Student: This site on a Bacillaceae competence protein mixes exposed hydrophobic side chains with polar and charged ones. How does a helical minibinder cover the former while satisfying the latter?

Target: MEQTMRAVYRVSANTMAILPAAQGSIIYERNQTVVHCREKPLHIIRRSCLDGGSSLEGRLDAVRYKTKLARKLPIPINMEENWFAFPTAGLRDHDCCWVFYQHIDSVVASQGEGCHIYFRDQQMIAVKKSLYTLHRQLQRTGWIMSLFLIR

Starting binder: NKELLKKTRKMIKAMKQALRHHKEATKEVKAIGPQGDNPDDTEEVDKKRAAFKEKVKRVLAQLQALEAALQ

Computed backbone of the complex, before any changes:
């Protein structure tokens, strides 16, 4: 099945989640816009960090320094606009999604394994991680946001 | 001080969101029960994270007072 795909995706105020796909990424944006991009999720995130003036690796180092967390680190994407994103799994995990904290309304368990993340515009994505894991990522991201934005 | 008011409102929104998600997540994590096999968080990290709520509440109150003064 052929689809028109973007070669490059730049994170914006409308970006809610970046999911892995067979050919790169599926990006969910506000207003029920779905974008397909050839780039893998981590590459899109890495570009968004560079667009903001520092490497992903530097931001990961800063989060480790401030929190002593080891894996699945939430990071600042744009501090001026308060955009923070967290991964749902390890960064090299085939199933890792990146979710933008400012757009999240709620997280609920799905009937099977995994969870649904609901965004403020009532769109939803499915994530193959436990409810416990996702709530921990929400707690971590809120905490990390406070560490970067306060002082 | 239009720019300061704008920044203050963005911070208020961010802090309110953090408190809301923290409250919801804490309730759900407690309902699920202790997860002694969660390798991502140490006891030291859990302590540091738990203290964040009171700091954010204090900062939020300060930001709301500043917002009122700037209007």
């Amino acid at each position: 099945m052929e689809q028109t795909m973007r070669a490059v995706y730049r994170v914006s105020a409308n970006t809610m989640a970046i999911l892995p796909a067979a050919q790169g990424s599926i990006i969910y944006e506000r207003n029920q816009t779905v974008v397909h991009c050839r780039e893998k999720p981590l590459h899109i995130i890495r570009r968004s960090c560079l667009d903001g003036g520092s490497s992903l690796e530097g931001r990961l180092d800063a989060v480790r320094y401030k929190t002593k967390l080891a894996r699945k680190l939430p990071i600042p994407i744009n501090m001026e606009e308060n955009w923070f994103a967290f991964p749902t799994a390890g960064l090299r995990d085939h199933d890792c999604c990146w979710v933008f904290y400012q757009h999240i309304d709620s997280v609920v368990a799905s009937q099977g394994e995994g969870c649904h993340i609901y965004f403020r515009d009532q769109q939803m994505i499915a994530v193959k991680k436990s409810l416990y894991t996702l709530h921990r990522q929400l707690q971590r991201t809120g905490w990390i946001m406070s560490l970067f934005l306060i002082r | 001080n239009k720019e300061l008011l704008k920044k203050t409102r963005k911070m208020i929104k961010a802090m309110k969101q953090a408190l809301r998600h923290h409250k919801e997540a804490t309730k759900e994590v407690k309902a699920i029960g202790p997860q002694g096999d969660n390798p991502d968080d140490t006891e030291e990290v859990d302590k540091k994270r738990a203290a964040f709520k009171e700091k954010v509440k204090r900062v939020l109150a300060q930001l709301q007072a500043l917002e009122a003064a700037l209007q």

Tutor: Comparing mutations helps. All structures and binding outcomes here are computational estimates, and none has been measured. Each design is built on the baseline, the best so far, which changes only when outperformed.

Student: What does D40->W do in the binder's loop?

Tutor: It underperforms badly in silico. D40 only grazes target L69, R71, K72 and R140, yet the mutant cannot be placed reliably. A small acid may suit these basic surroundings better than a bulky ring.

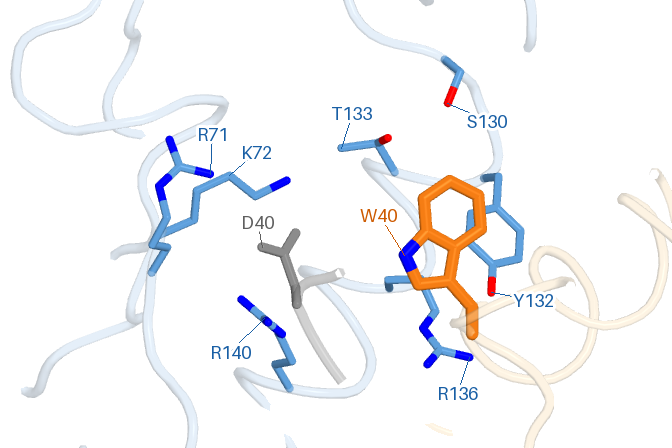
D40->W overlaid on the earlier pose near target R71, K72 and R140, with the old side chain gray, the new orange and target residues blue. Here and below, any dashes link polar atoms that lie close in one sampled model; the discussion ignores those that don't recur across predictions.

Student: And E28->Q, in helix 1?

Tutor: That is expected to enhance affinity, and becomes the baseline. Both side chains rest against target H135, so contacts don't explain the gain; shedding the charge may help.

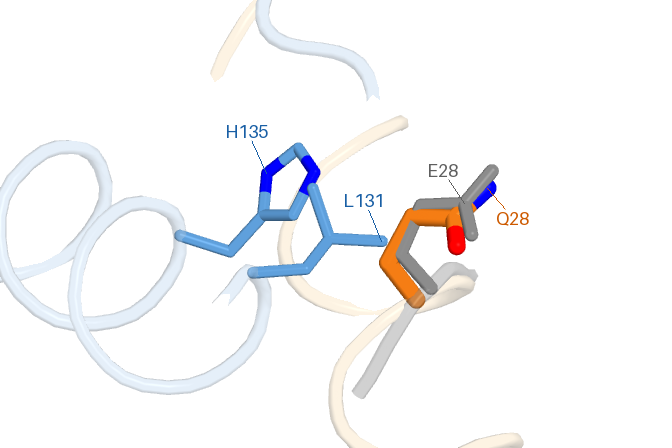
E28->Q beside target L131 and H135.

Student: What about H21->N with A25->Q, in the same helix?

Tutor: Predicted affinity falls sharply. N21 hydrogen-bonds to target Y101 but loses histidine's packing and backbone hydrogen bond with target I104, while the larger Q25 reaches target L138. Either mutation could be responsible.

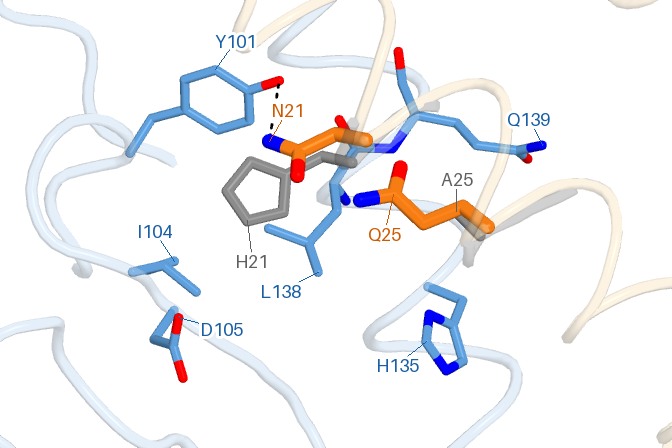
H21->N and A25->Q among target Y101, I104, H135 and L138.

Student: Suppose Q35->D accompanies D40->W?

Tutor: The design greatly underperforms in silico, with no trustworthy pose. In the baseline, Q35 touches target Y132, while D40 bonds to the target's A70 and R71 backbone and pairs with R140. Tryptophan's earlier result makes it the likelier cause.

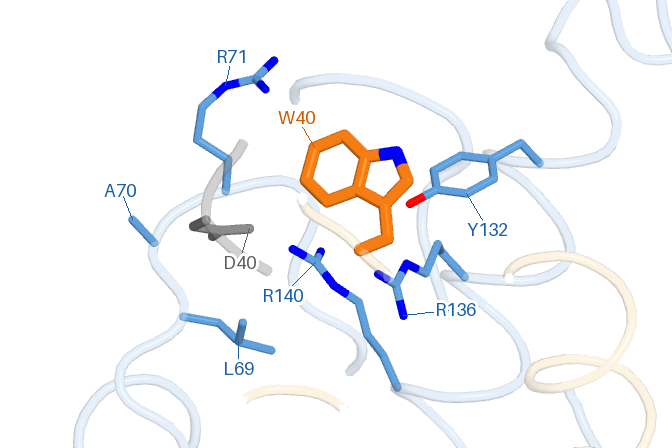
D40->W overlaid on the earlier pose near target A70, R71 and R140.

Student: How do K13->F and A14->V fare in helix 1?

Tutor: Expected affinity is about unchanged, so neither is kept. F13 gains contact with target R120, and V14 meets target N82 and M145 as alanine does, but binder K10 loses a backbone hydrogen bond.

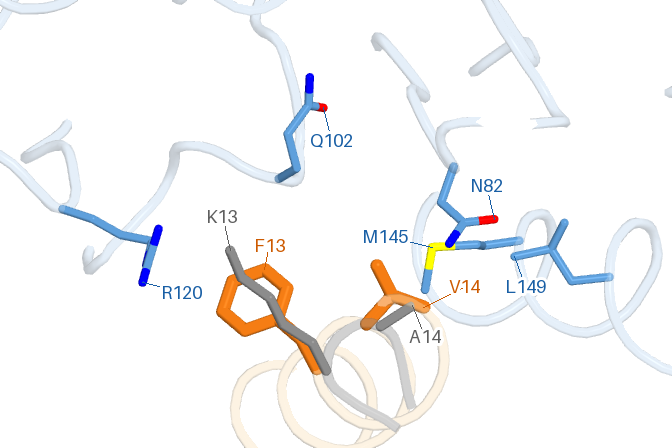
K13->F and A14->V near target N82, R120 and M145.

Student: And A25->S with I32->L, farther along?

Tutor: This pair outperforms in silico and is carried forward. Serine adds a hydrogen bond to target H135 with little bulk, while leucine preserves packing against target L131 and Y132. The bond plausibly helps, though neither mutation is tested alone.

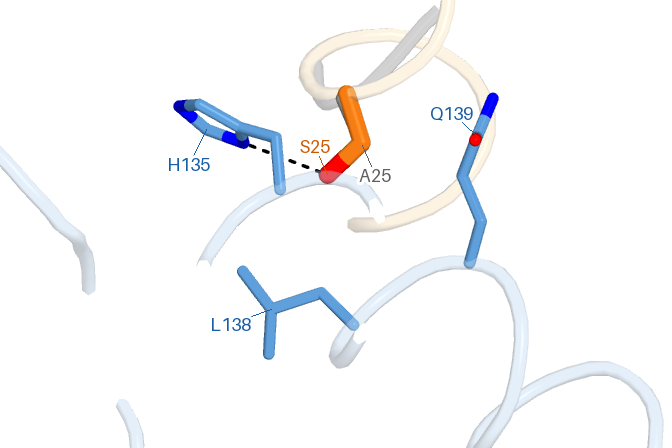
A25->S beside target H135, L138 and Q139.

Student: What happens with S25->L plus K48->Q in helix 2?

Tutor: They are expected to reduce affinity greatly. Leucine forfeits the bond to target H135, and binder T26 loses its bond to target Q139. Position 48 still touches target W143, so I suspect the leucine more.

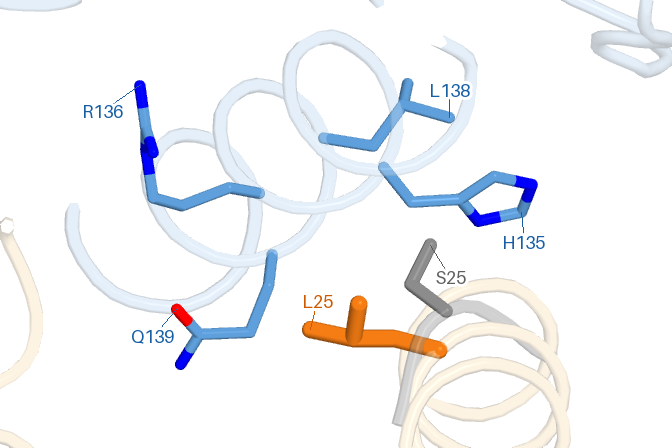
S25->L near target H135, R136 and Q139.

Student: M15->N and D46->Y, one on each helix?

Tutor: Together they underperform severely in silico. Methionine's packing against target L149 and I150 gives way to glancing contacts, and tyrosine removes the salt bridge to target R136. Both losses could matter.

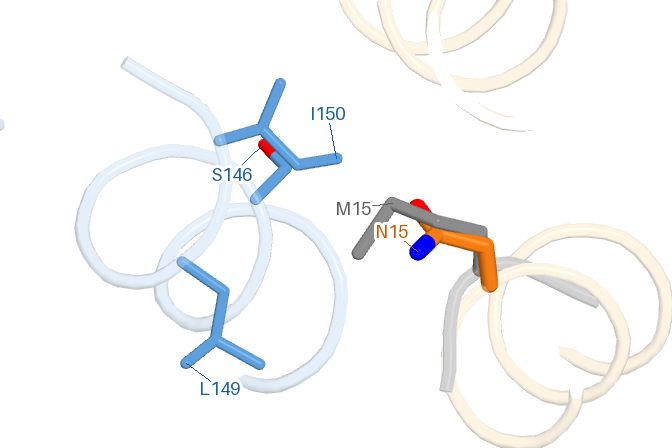
M15->N beside target S146, L149 and I150.

Student: What of E24->D with V56->T?

Tutor: The prediction is level, and the baseline stays. Position 24 in helix 1 hardly engages the target either way. T56 in helix 2 adds a hydrogen bond to target S146, without evident net benefit.

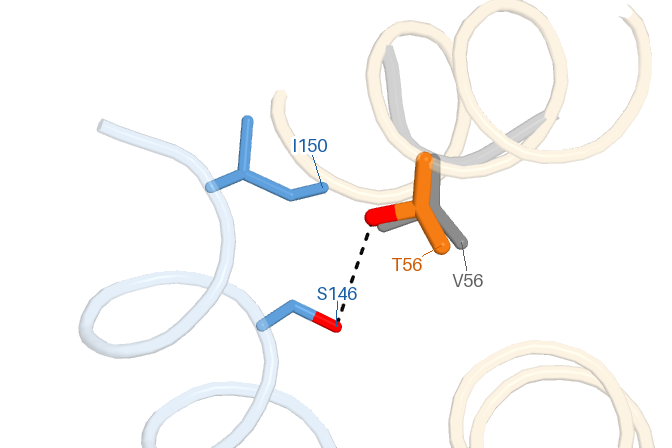
V56->T near target S146 and I150.

Student: How about M15->L with K53->M?

Tutor: These are expected to enhance affinity, and both join the baseline. L15 lies against target S146 and I150 instead of L149 and I150. In helix 2, M53 reaches target W143, whereas lysine has no lasting contact. Better hydrophobic coverage may explain the shared gain.

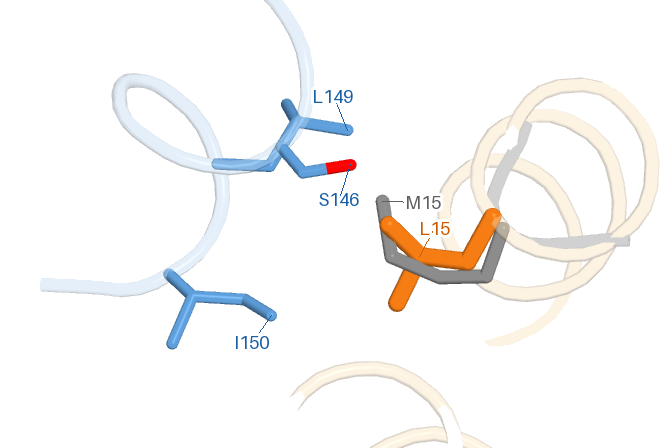
M15->L beside target S146, L149 and I150.

Student: Does V45->I matter in helix 2?

Tutor: It ties in silico and is left behind. Both residues touch target L69 and W143, so the extra carbon finds no new partner.

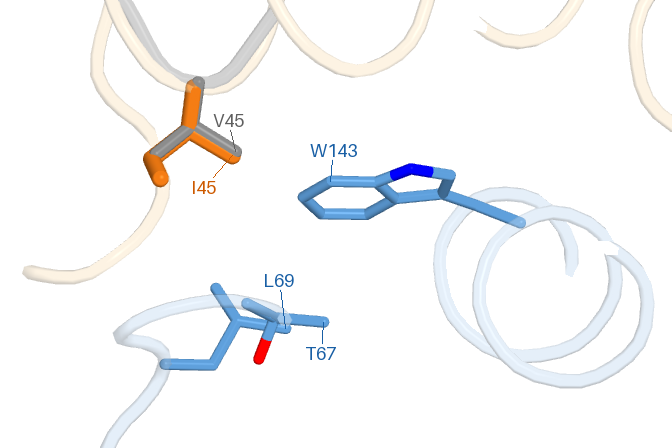
V45->I among target T67, L69 and W143.

Student: And Q17->L in helix 1?

Tutor: Predicted affinity holds steady, and glutamine stays. Leucine gives up hydrogen bonds to the target's Y101 and I104 backbone but still packs against Y101 and Q102, suggesting those bonds are dispensable.

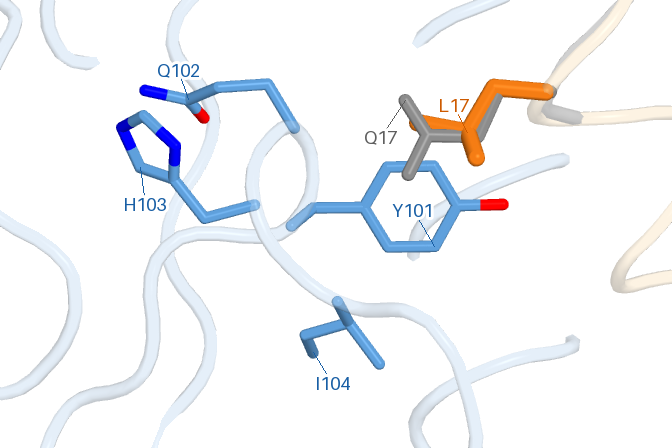
Q17->L near target Y101, Q102 and I104.

Student: What does L15->F do?

Tutor: It performs about equally in silico, so leucine remains. The ring adds target L149, while binder M11 and V56 lose target I150, perhaps an even trade.

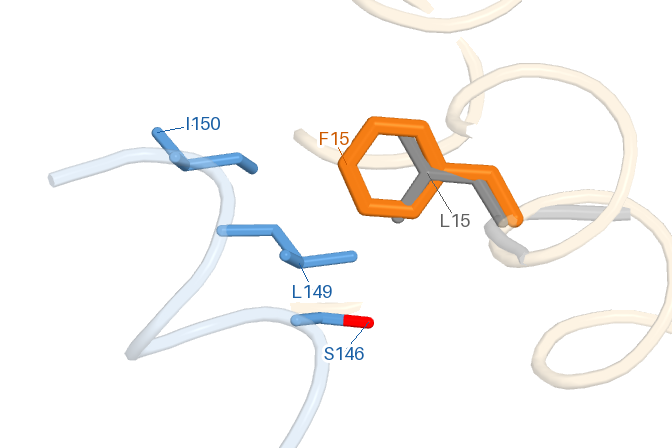
L15->F beside target S146, L149 and I150.

Student: R49->L with V56->M, both in helix 2?

Tutor: That design is expected to reduce affinity. Leucine removes a positive charge near target R136, but also a hydrogen bond to target Q139. Position 56 shifts from target I150 to S146. Either loss might outweigh the relieved repulsion.

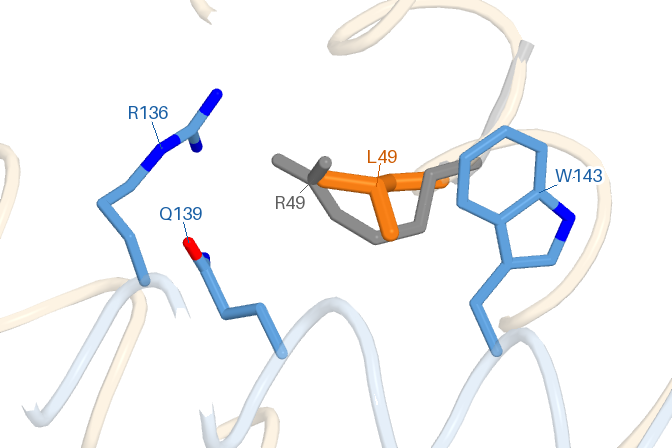
R49->L among target R136, Q139 and W143.

Student: In the loop, what about D37->E with N38->L?

Tutor: Expected affinity barely moves, and neither is adopted. E37 exchanges a salt bridge with target K72 for a hydrogen bond to target S130. L38 keeps target K72 and adds T133 and R136.

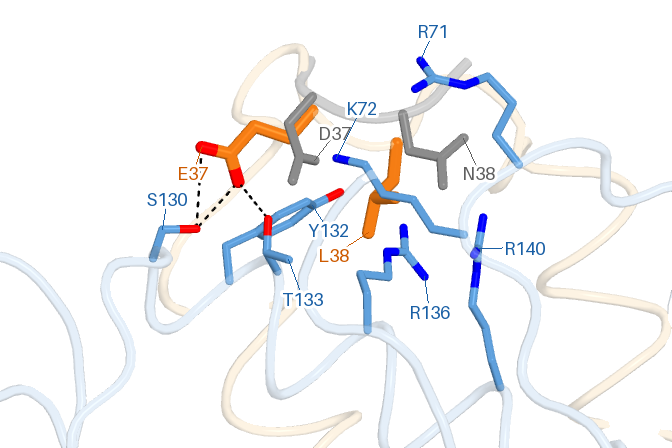
D37->E and N38->L near target K72, S130, T133 and R136.

Student: And Q28->E with F52->Q?

Tutor: They match the baseline in silico without replacing it. Position 28 still touches target H135. Q52 in helix 2 retains target W143 and L147, loses I150 and hydrogen-bonds to S146. Since glutamate ranks lower at 28 earlier, the mutations may offset each other.

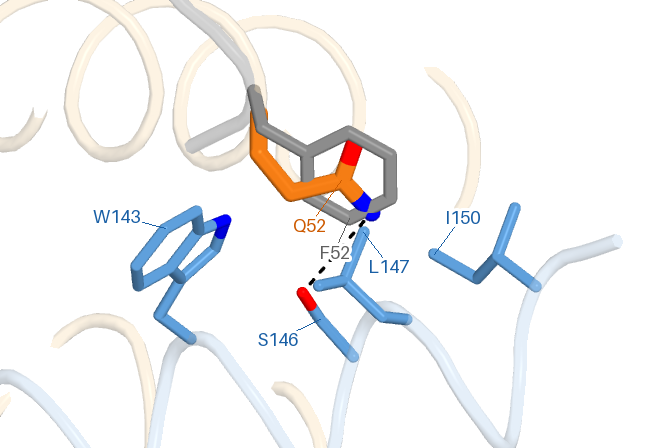
F52->Q among target W143, S146, L147 and I150.

Student: How do S25->H and Q28->Y compare?

Tutor: They underperform by a wide margin in silico. Both rings contact target H135, but serine's hydrogen bond disappears, as does binder R20's salt bridge to target D105. Crowding may shift the helix.

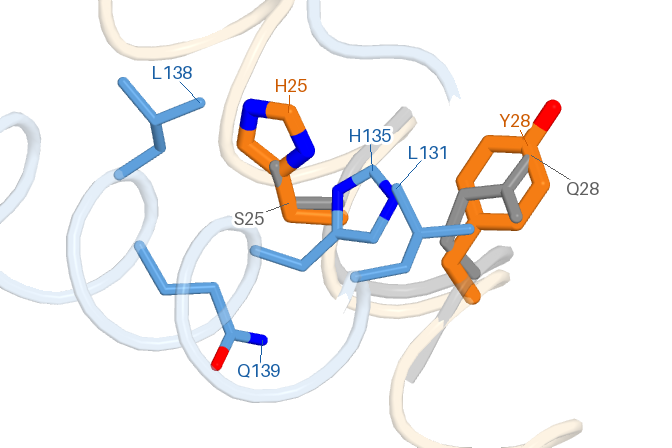
S25->H and Q28->Y near target H135 and Q139.

Student: What about D37->L?

Tutor: No real change in affinity is expected, so aspartate stays. Leucine only brushes the target, losing the salt bridge to its K72 and the hydrogen bond to its T133. Those apparently contribute little.

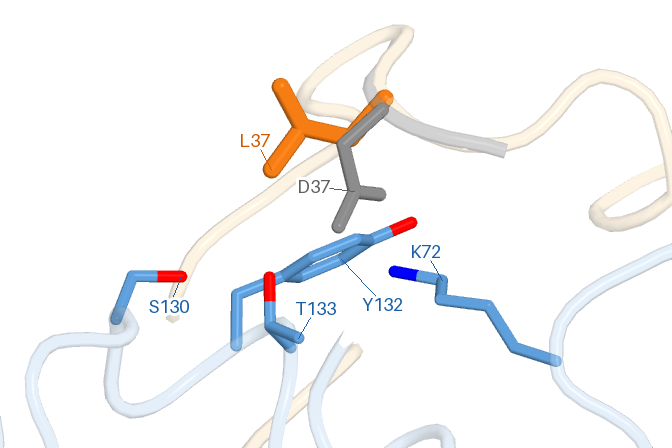
D37->L near target K72, Y132 and T133.

Student: Which design is best overall?

Tutor: The one carrying M15->L, A25->S, E28->Q, I32->L and K53->M. It far outperforms the start in silico, with a confidently predicted interface.

Final binder: NKELLKKTRKMIKALKQALRHHKESTKQVKALGPQGDNPDDTEEVDKKRAAFMEKVKRVLAQLQALEAALQ

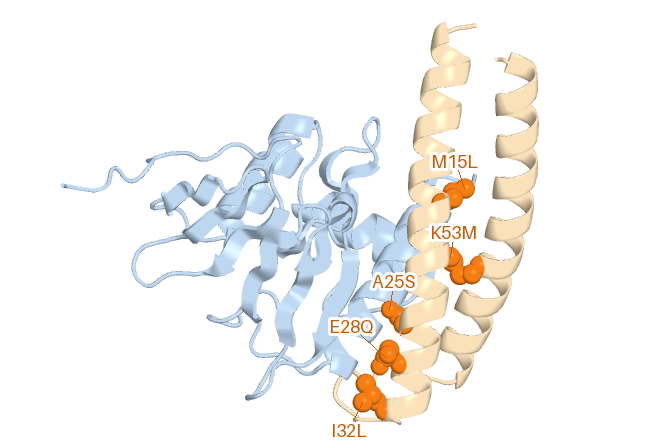
The final complex, with the target pale blue, the binder pale orange and side chains differing from the start as orange spheres.

Student: So what does this target want from a binder?

Tutor: The predictions favor hydrophobic cover for target W143 and I150, supplied by binder residues including L15 and M53, with binder L32 against target L131 and Y132. Beside target H135, they favor a small hydrogen-bonding residue at binder position 25 and neutral glutamine at 28. They also favor keeping binder D40 and D46 near the target's arginines, H21 against target I104, and R49 bonded to target Q139, though much of this rests on paired mutations.

Binder positions 17, 37 and 45 tolerate the replacements tried. The predictions argue against tryptophan at 40 and, less certainly, bulky residues at 25 or a short polar one at 15.